# Designing a nanobody against an Escherichia VirK/YbjX family protein

The site on this Escherichia VirK/YbjX family protein posed a problem of mixed chemistry. Its strands and loops set aromatic and aliphatic side chains among acidic and basic ones, so a binder had to cover greasy surface without stranding charges. All structures and binding effects here were computed and would need experiments to confirm them.

Target sequence: MADILCTPCGFDREGELMLILRFNGTDVTRLSFSFIRWQGDYVLFVGGLQGPARGESGPEIIRQATRACYGLFPRRVLCEALTVIARVCGLDTVVAVSEENHVFRQLRYFYQKRGRFVARYSECWKSVGGARRETGFYVLPVPLARKAVGDVCARKRAEYRRRNALLDSIAREIQVRTGSSVMAFGD

Starting nanobody: QVQLVESGGGLVQAGGSLKVSCAASGRLSPGSLLAWFRQAPGKEREFVSGIDLFGYTKYADSVKGRFTISRDNTKNTVSLQMDSLKPEDTAVYYCAADRGLADDISSVDGYYYWGQGTQVTVSS

Here is the predicted structure of the unmutated complex.
């Protein structure tokens, strides 16, 4: 059974939040984000992405969660949830730092001190369709792109329909459960 | 739906200055790249200048030091101040914006929204 939990990070009173994907009670992936005001508008800022807690069977739990999500990686599922949250809040811009982001050095250093950075952020942001800007941050699509089922080979269409149904159910749960910190999806 | 409308084009003498502006009629995402491209008769549309969300700017080599791009996110506008104009700068100038998906600020292929263009003519 896979769940998404939205919770304060516990160390940032200015409203840093964390999305947590749990599978069978175990945290598989965590995504840290904040609302940042920039030139009179708000931007969702992704500062951290972490895998399973140390001492867990990390690669195996990720593989099991991915299978339960019809081949969607946990990070892809959390990024979907984040873009839905952005839209519910009336925001259309989600940015993420990379390990190479010179403009946001203070934010990158801040998240690194708290143990939240993973060395492969750029690959993650690219995998969800993020567009890299010249100074090293990524702009994520809102909403995230989906491959049209008609463009998928016939052999895989049923899997892609199940993926899209899962993502749609996550979006509905977020839209209905304003203020809720837990969502359930899949088996 | 976003519509981009350029203004400020015209005829100017070589060595003169001109400012072109672009306003969006819909909401552009703060994350959008904004750029100016230009197209002279018989040539391909070429990158002139671009600017990102946090103010990083890029210029074509042919205009560096003469042109200045600026954006105002609260007004959804981008402007191009063109100084020391040369006859070679004669072109239709196009405002462009991406949908947050472009990887390369200077690549025409990354921009989704385009204005109709404004003519800039620099006479000898």
């Amino acid at each position: 059974m896979a769940d998404i939990l939205c919770t304060p990070c516990g160390f940032d009173r200015e409203g840093e939040l964390m999305l947590i994907l749990r599978f069978n009670g175990t945290d598989v992936t965590r995504l840290s984000f904040s609302f940042i005001r920039w030139q009179g508008d708000y931007v969702l800022f992704v500062g951290g992405l972490q895998g399973p807690a140390r001492g867990e069977s990390g690669p195996e739990i990720i593989r099991q969660a991915t299978r339960a999500c019809y081949g969607l990686f946990p990070r892809r599922v959390l990024c979907e949830a984040l873009t839905v949250i952005a839209r519910v809040c009336g925001l259309d811009t989600v940015v993420a730092v990379s390990e190479e982001n010179h403009v946001f050095r203070q934010l990158r250093y801040f998240y690194q001190k708290r143990g939240r950075f993973v060395a492969r952020y750029s690959e993650c942001w690219k995998s969800v369709g993020g567009a890299r800007r010249e100074t090293g941050f990524y702009v994520l699509p809102v909403p995230l792109a989906r491959k049209a089922v008609g463009d998928v080979c016939a052999r895989k269409r049923a899997e892609y329909r199940r993926r899209n149904a899962l993502l749609d159910s996550i979006a509905r749960e977020i839209q209905v459960r304003t203020g809720s910190s837990v969502m359930a999806f899949g088996d | 739906q976003v519509q981009l409308v350029e203004s400020g084009g015209g005829l100017v003498q070589a060595g003169g200055s001109l400012k072109v502006s672009c306003a969006a009629s819909g909401r552009l995402s703060p994350g959008s790249l904004l750029a100016w491209f230009r197209q002279a008769p018989g040539k391909e549309r070429e990158f002139v200048s671009g600017i990102d969300l946090f103010g990083y700017t890029k210029y074509a080599d042919s205009v560096k030091g003469r042109f200045t791009i600026s954006r105002d996110n609260t007004k959804n506008t981008v402007s191009l101040q063109m100084d020391s104009l040369k006859p070679e700068d004669t072109a239709v100038y196009y405002c462009a914006a991406d949908r947050g998906l472009a990887d390369d600020i200077s690549s025409v292929d990354g921009y989704y929204y385009w204005g109709q263009g404004t003519q800039v003519t620099v006479s000898s």

Residues are numbered sequentially along each chain, not by an antibody scheme. Every mutation was in the binder, and each round was compared with the best design so far.

## 1. P30A/G100W

P30 in CDR1 rested against target D41, while G100 in CDR3 grazed target A131, R133 and V139. With P30A/G100W, the predicted complex was weaker. No reliable binding pose emerged. Tryptophan may have crowded the interface, but neither mutation was tested alone.

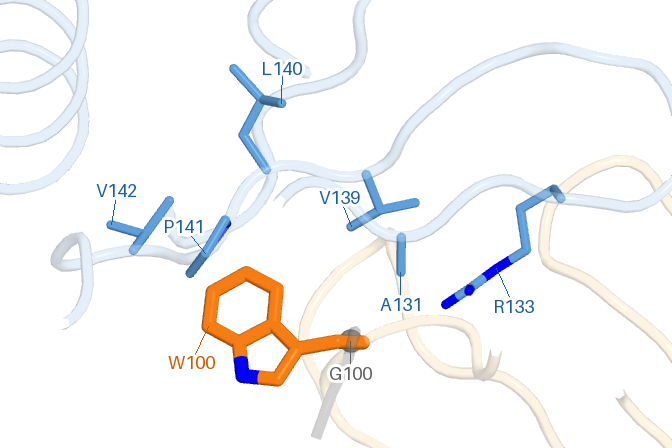
G100W overlaid on the earlier pose near target A131, R133 and V139, with the old side chain gray, the new one orange and target residues blue. The close-ups each come from a single predicted structure, whose polar contacts are dashed; the text counts only contacts that most of the models share.

## 2. K58N

K58 in CDR2 formed a salt bridge with target E134. For predicted binding, K58N was harmful. The variant could not be placed with confidence, perhaps because short, neutral asparagine cannot replace the charge pairing.

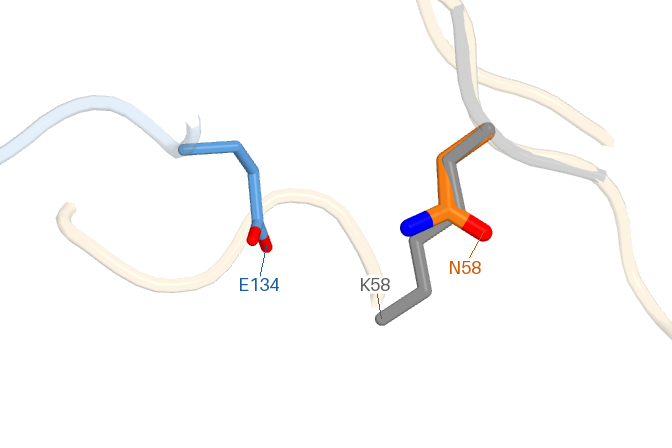
K58N overlaid on the earlier pose beside target E134.

## 3. L33I

L33 in CDR1 lay against target R133. The computed verdict on L33I was an impaired binder. Its pose was uncertain, so contacts could not explain why moving a side-chain branch mattered in this background.

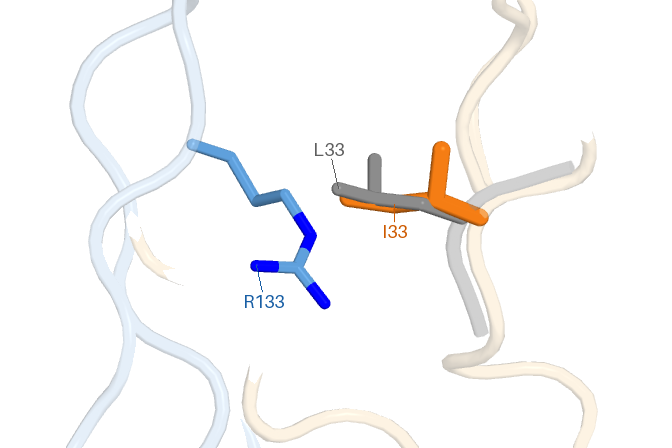
L33I beside target R133.

## 4. P30M

The binder still had P30 resting against target D41. When P30M was introduced, the modelled complex was far tighter, and this became the best design so far. M30 kept that contact and added a backbone hydrogen bond to target D92. Replacing proline frees a backbone NH, which probably helped, as may methionine's nonpolar bulk.

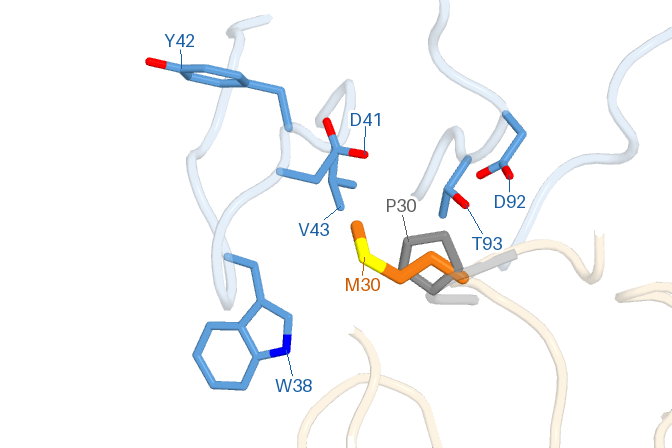
P30M among target W38, D41, V43, D92 and T93.

## 5. F54I

F54 in CDR2 sat against target W38 and F137. F54I was detrimental to predicted binding. Isoleucine reached both, along with target V103, F104 and T135, but the wider contact did not pay. A flat phenyl ring may fit this aromatic patch better.

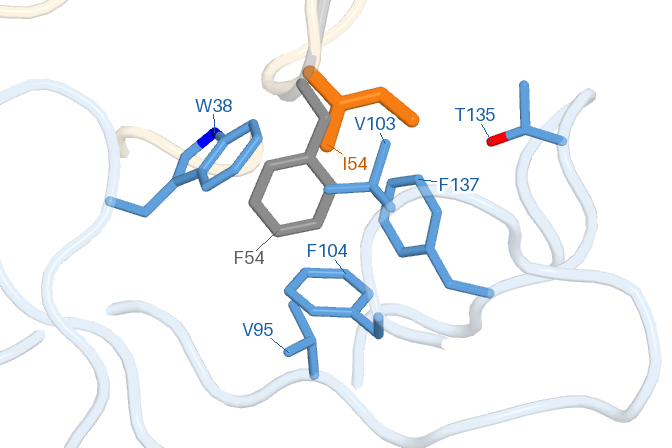
F54I among target W38, V103, F104, T135 and F137.

## 6. M30S

M30 touched target D41 and hydrogen-bonded through its backbone to D92. M30S was judged a poorer binder in the predictions. Serine gave up both interactions for a hydrogen bond to target T93. An available NH thus seemed insufficient without a nonpolar side chain to seat the loop.

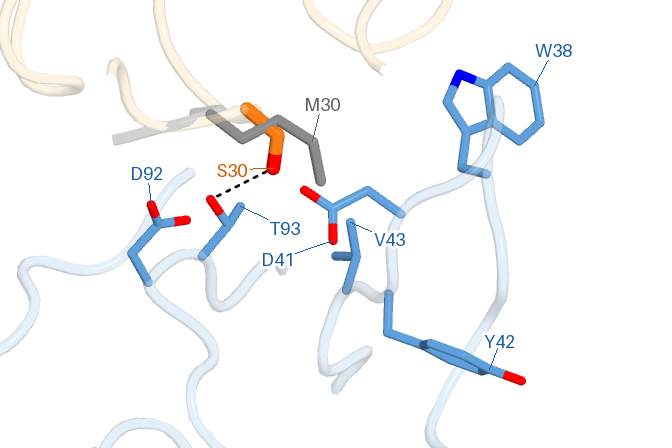
M30S near target D41, D92 and T93.

## 7. L33D

L33 leaned on target R133. With L33D, the complex was predicted to be far weaker, and no dependable pose was found. Aspartate might in principle pair with arginine, but the cost of burying a charge in place of leucine probably outweighed that.

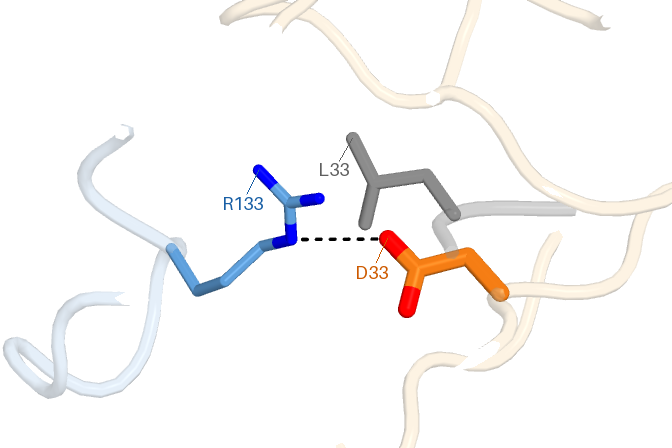
L33D beside target R133.

## 8. I105L

I105 in CDR3 was nestled against target E134. For modelled binding, I105L was unfavorable. Leucine only brushed E134, suggesting that isoleucine's branching better matched the glutamate's hydrocarbon stem.

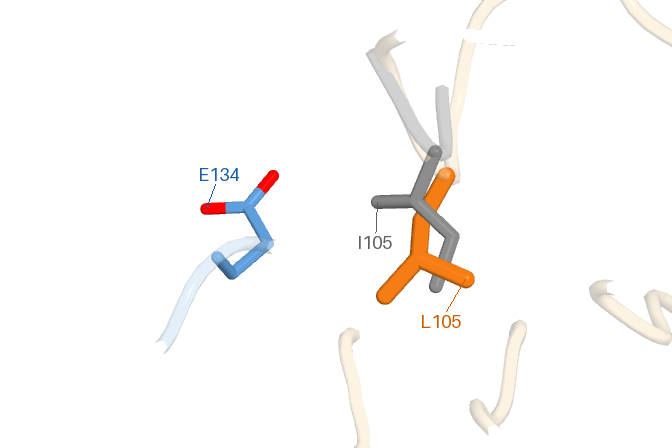
I105L beside target E134.

## 9. M30P/V108L

M30 engaged target D41 and D92, whereas V108 in CDR3 made no lasting target contact. The computed verdict on M30P/V108L was a severely impaired binder. Proline kept the D41 contact but lost the backbone bond to D92, although binder S29 gained a hydrogen bond there. L108 stayed clear of the target. Given round 4, restoring proline probably explained much of the loss.

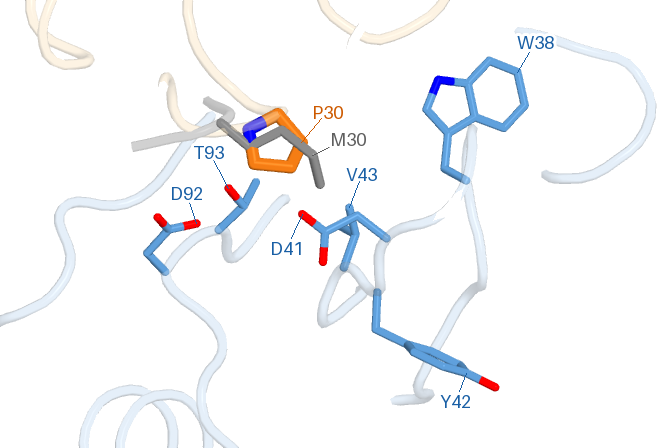
M30P near target D41, D92 and T93.

## 10. G31D/L53P

The backbone of G31 in CDR1 hydrogen-bonded to target T93 and R133. L53 in CDR2 met target W38 through side-chain packing and a backbone hydrogen bond. When G31D/L53P was introduced, the predicted complex was much weaker, with no trustworthy pose. Aspartate may have crowded a close backbone approach, or proline may have distorted CDR2; the effects could not be separated.

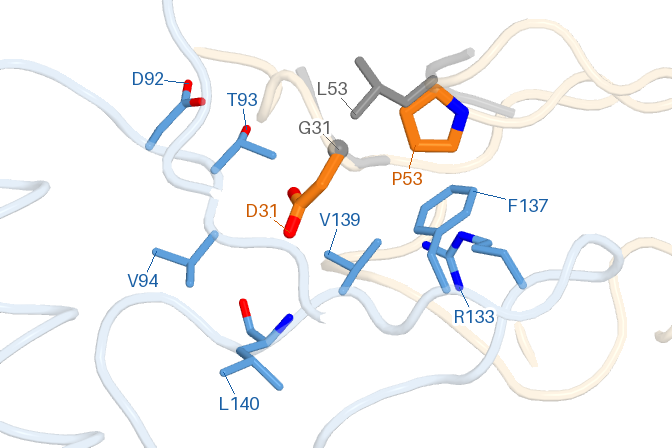
G31D/L53P overlaid on the earlier pose, with target D92, T93, R133 and F137 among the residues drawn.

## 11. S29W/F54W

S29 in CDR1 hydrogen-bonded to target T93 and the backbone of D92, while F54 lay against target W38 and F137. S29W/F54W was very harmful to predicted binding. The variant found no convincing placement. Either indole could have been too bulky, and S29W also removed a bonding hydroxyl.

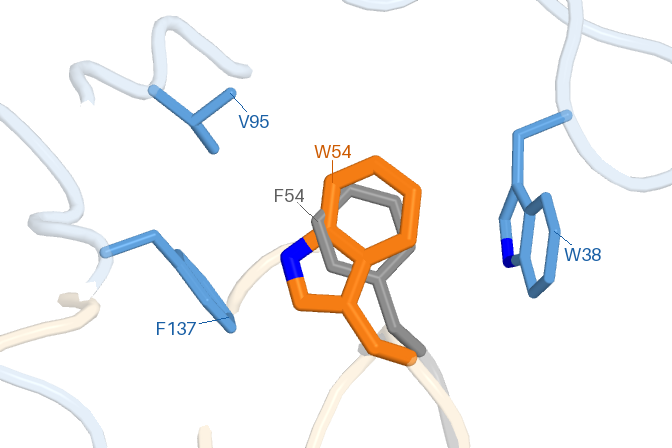
F54W overlaid on the earlier pose near target W38, V95 and F137.

## 12. L33Y

L33 again started out against target R133. The predictions marked L33Y as a much poorer binder. Tyrosine kept that contact and hydrogen-bonded to the backbone of target E134. Binder T74 also met target G40, and binder G100 made a backbone bond to R133. These gains did not explain the loss, though the larger ring may have strained the fit.

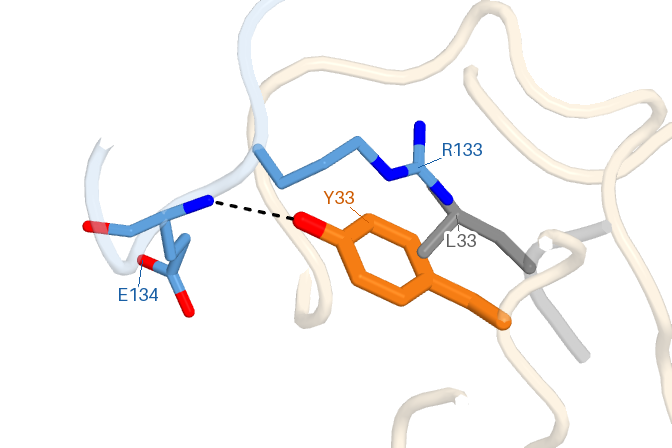
L33Y beside target R133 and E134.

## 13. M30V/L33I

M30 contacted target D41 and D92, and L33 contacted target R133. With M30V/L33I, the modelled complex was tighter, making this the best design so far. Both new residues preserved those interactions. Binder D52 gained packing and a salt bridge with R133, and binder S29 gained a hydrogen bond to D92, while binder L53 lost its backbone bond to target W38.

L33I alone had lowered predicted binding with proline at position 30, so its effect may depend on that neighbor. M30V was never tested alone, and the credit belonged to the pair.

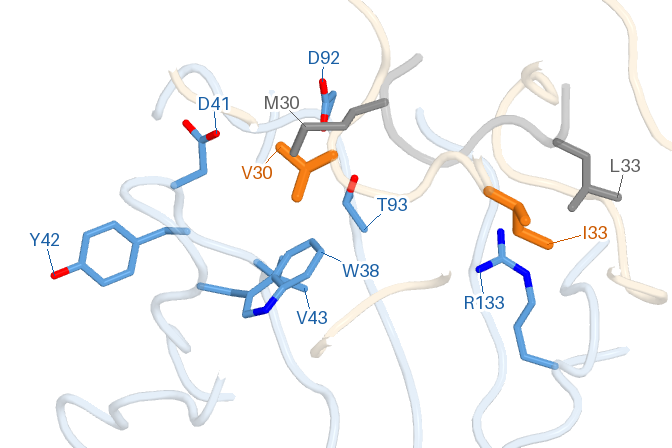
M30V/L33I near target W38, D41, D92 and R133.

## 14. V30P/A102S

V30 touched target D41 and made the backbone bond to D92, while the backbone of A102 in CDR3 bonded to target R133. For computed binding, V30P/A102S was highly damaging. No pose could be assigned confidently. Proline's missing NH was again a plausible cause, although serine may have contributed.

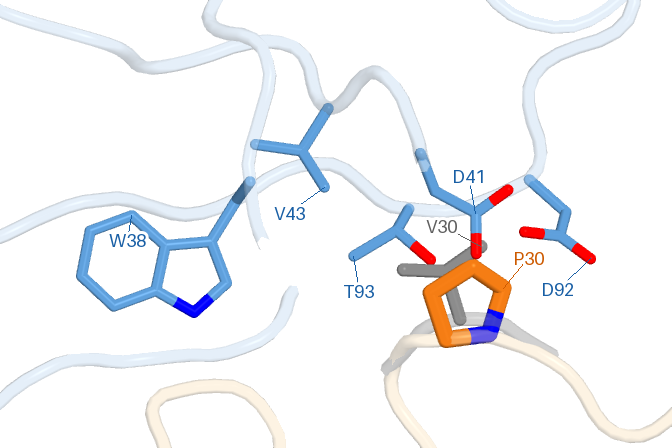
V30P near target W38, D41, D92 and T93.

## 15. G55R

G55 in CDR2 lay just within reach of target W38. The predicted verdict on G55R was an impaired binder. Arginine made no closer contact, and binder framework residue N73 lost its backbone hydrogen bond to target Q39. Replacing glycine may have shifted the loop and its neighbors.

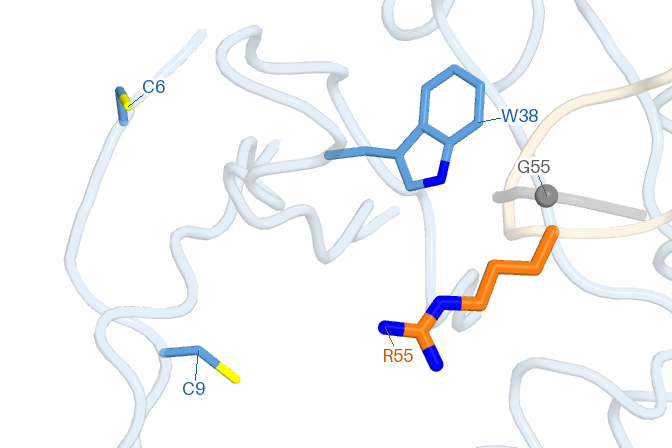
G55R near target C6, C9 and W38.

## 16. A102G/D103G

A102 made a backbone bond to target R133, and D103, also in CDR3, only skimmed target R132, R133 and E134. When A102G/D103G was introduced, the predicted complex was tighter, and both mutations were kept. G102 retained the backbone bond, and G103 remained peripheral. Binder L101 gained contact with target V139, and binder I105 gained a backbone bond to E134. Hydrogen bonds from binder S29 to target D92 and from binder Y56 to E134 were lost. Added flexibility may have let CDR3 settle, or removing an acid near E134 may have helped.

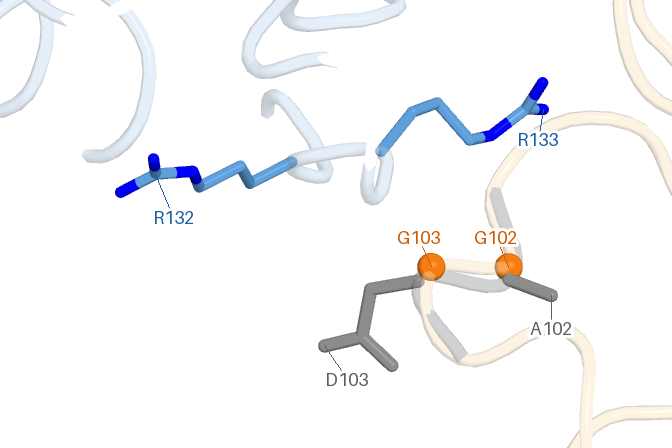
A102G/D103G beside target R132 and R133.

## What the predictions favor for this target

The best design overall came from round 16 and carried P30V/L33I/A102G/D103G relative to the start. It had a confidently modelled interface and far better predicted binding than the starting nanobody.

Final nanobody: QVQLVESGGGLVQAGGSLKVSCAASGRLSVGSILAWFRQAPGKEREFVSGIDLFGYTKYADSVKGRFTISRDNTKNTVSLQMDSLKPEDTAVYYCAADRGLGGDISSVDGYYYWGQGTQVTVSS

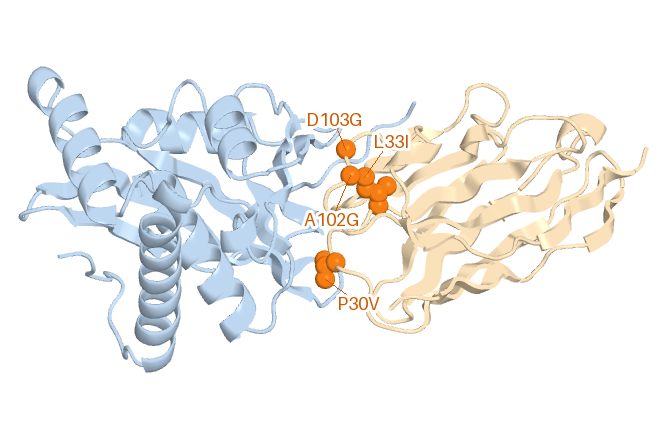
The final complex, with the target pale blue, the binder pale orange and side chains that differ from the start as orange spheres.

The predictions favor close backbone contact with target D92, T93 and R133. Binder position 30 works best with a nonpolar side chain and a free NH, as in valine or methionine. Small S29 and G31 support this contact, though neither was varied alone. Target R133 suits an aliphatic residue at binder position 33, with isoleucine favored only alongside V30, and it draws a salt bridge from binder D52.

The aromatic patch at target W38 and F137 favors phenylalanine at binder position 54, flanked by L53 and G55. Target E134 favors a positive charge at binder position 58 and isoleucine at 105. In CDR3, glycines at 102 and 103 are favored as a pair, with L101 covering target A131, V139 and P141.

The changes to avoid, by these predictions, are proline or serine at binder position 30, aspartate or tyrosine at 33, arginine at 55, and the tested replacements of F54, K58 and I105. Extra contacts alone are a poor guide to predicted binding at this site.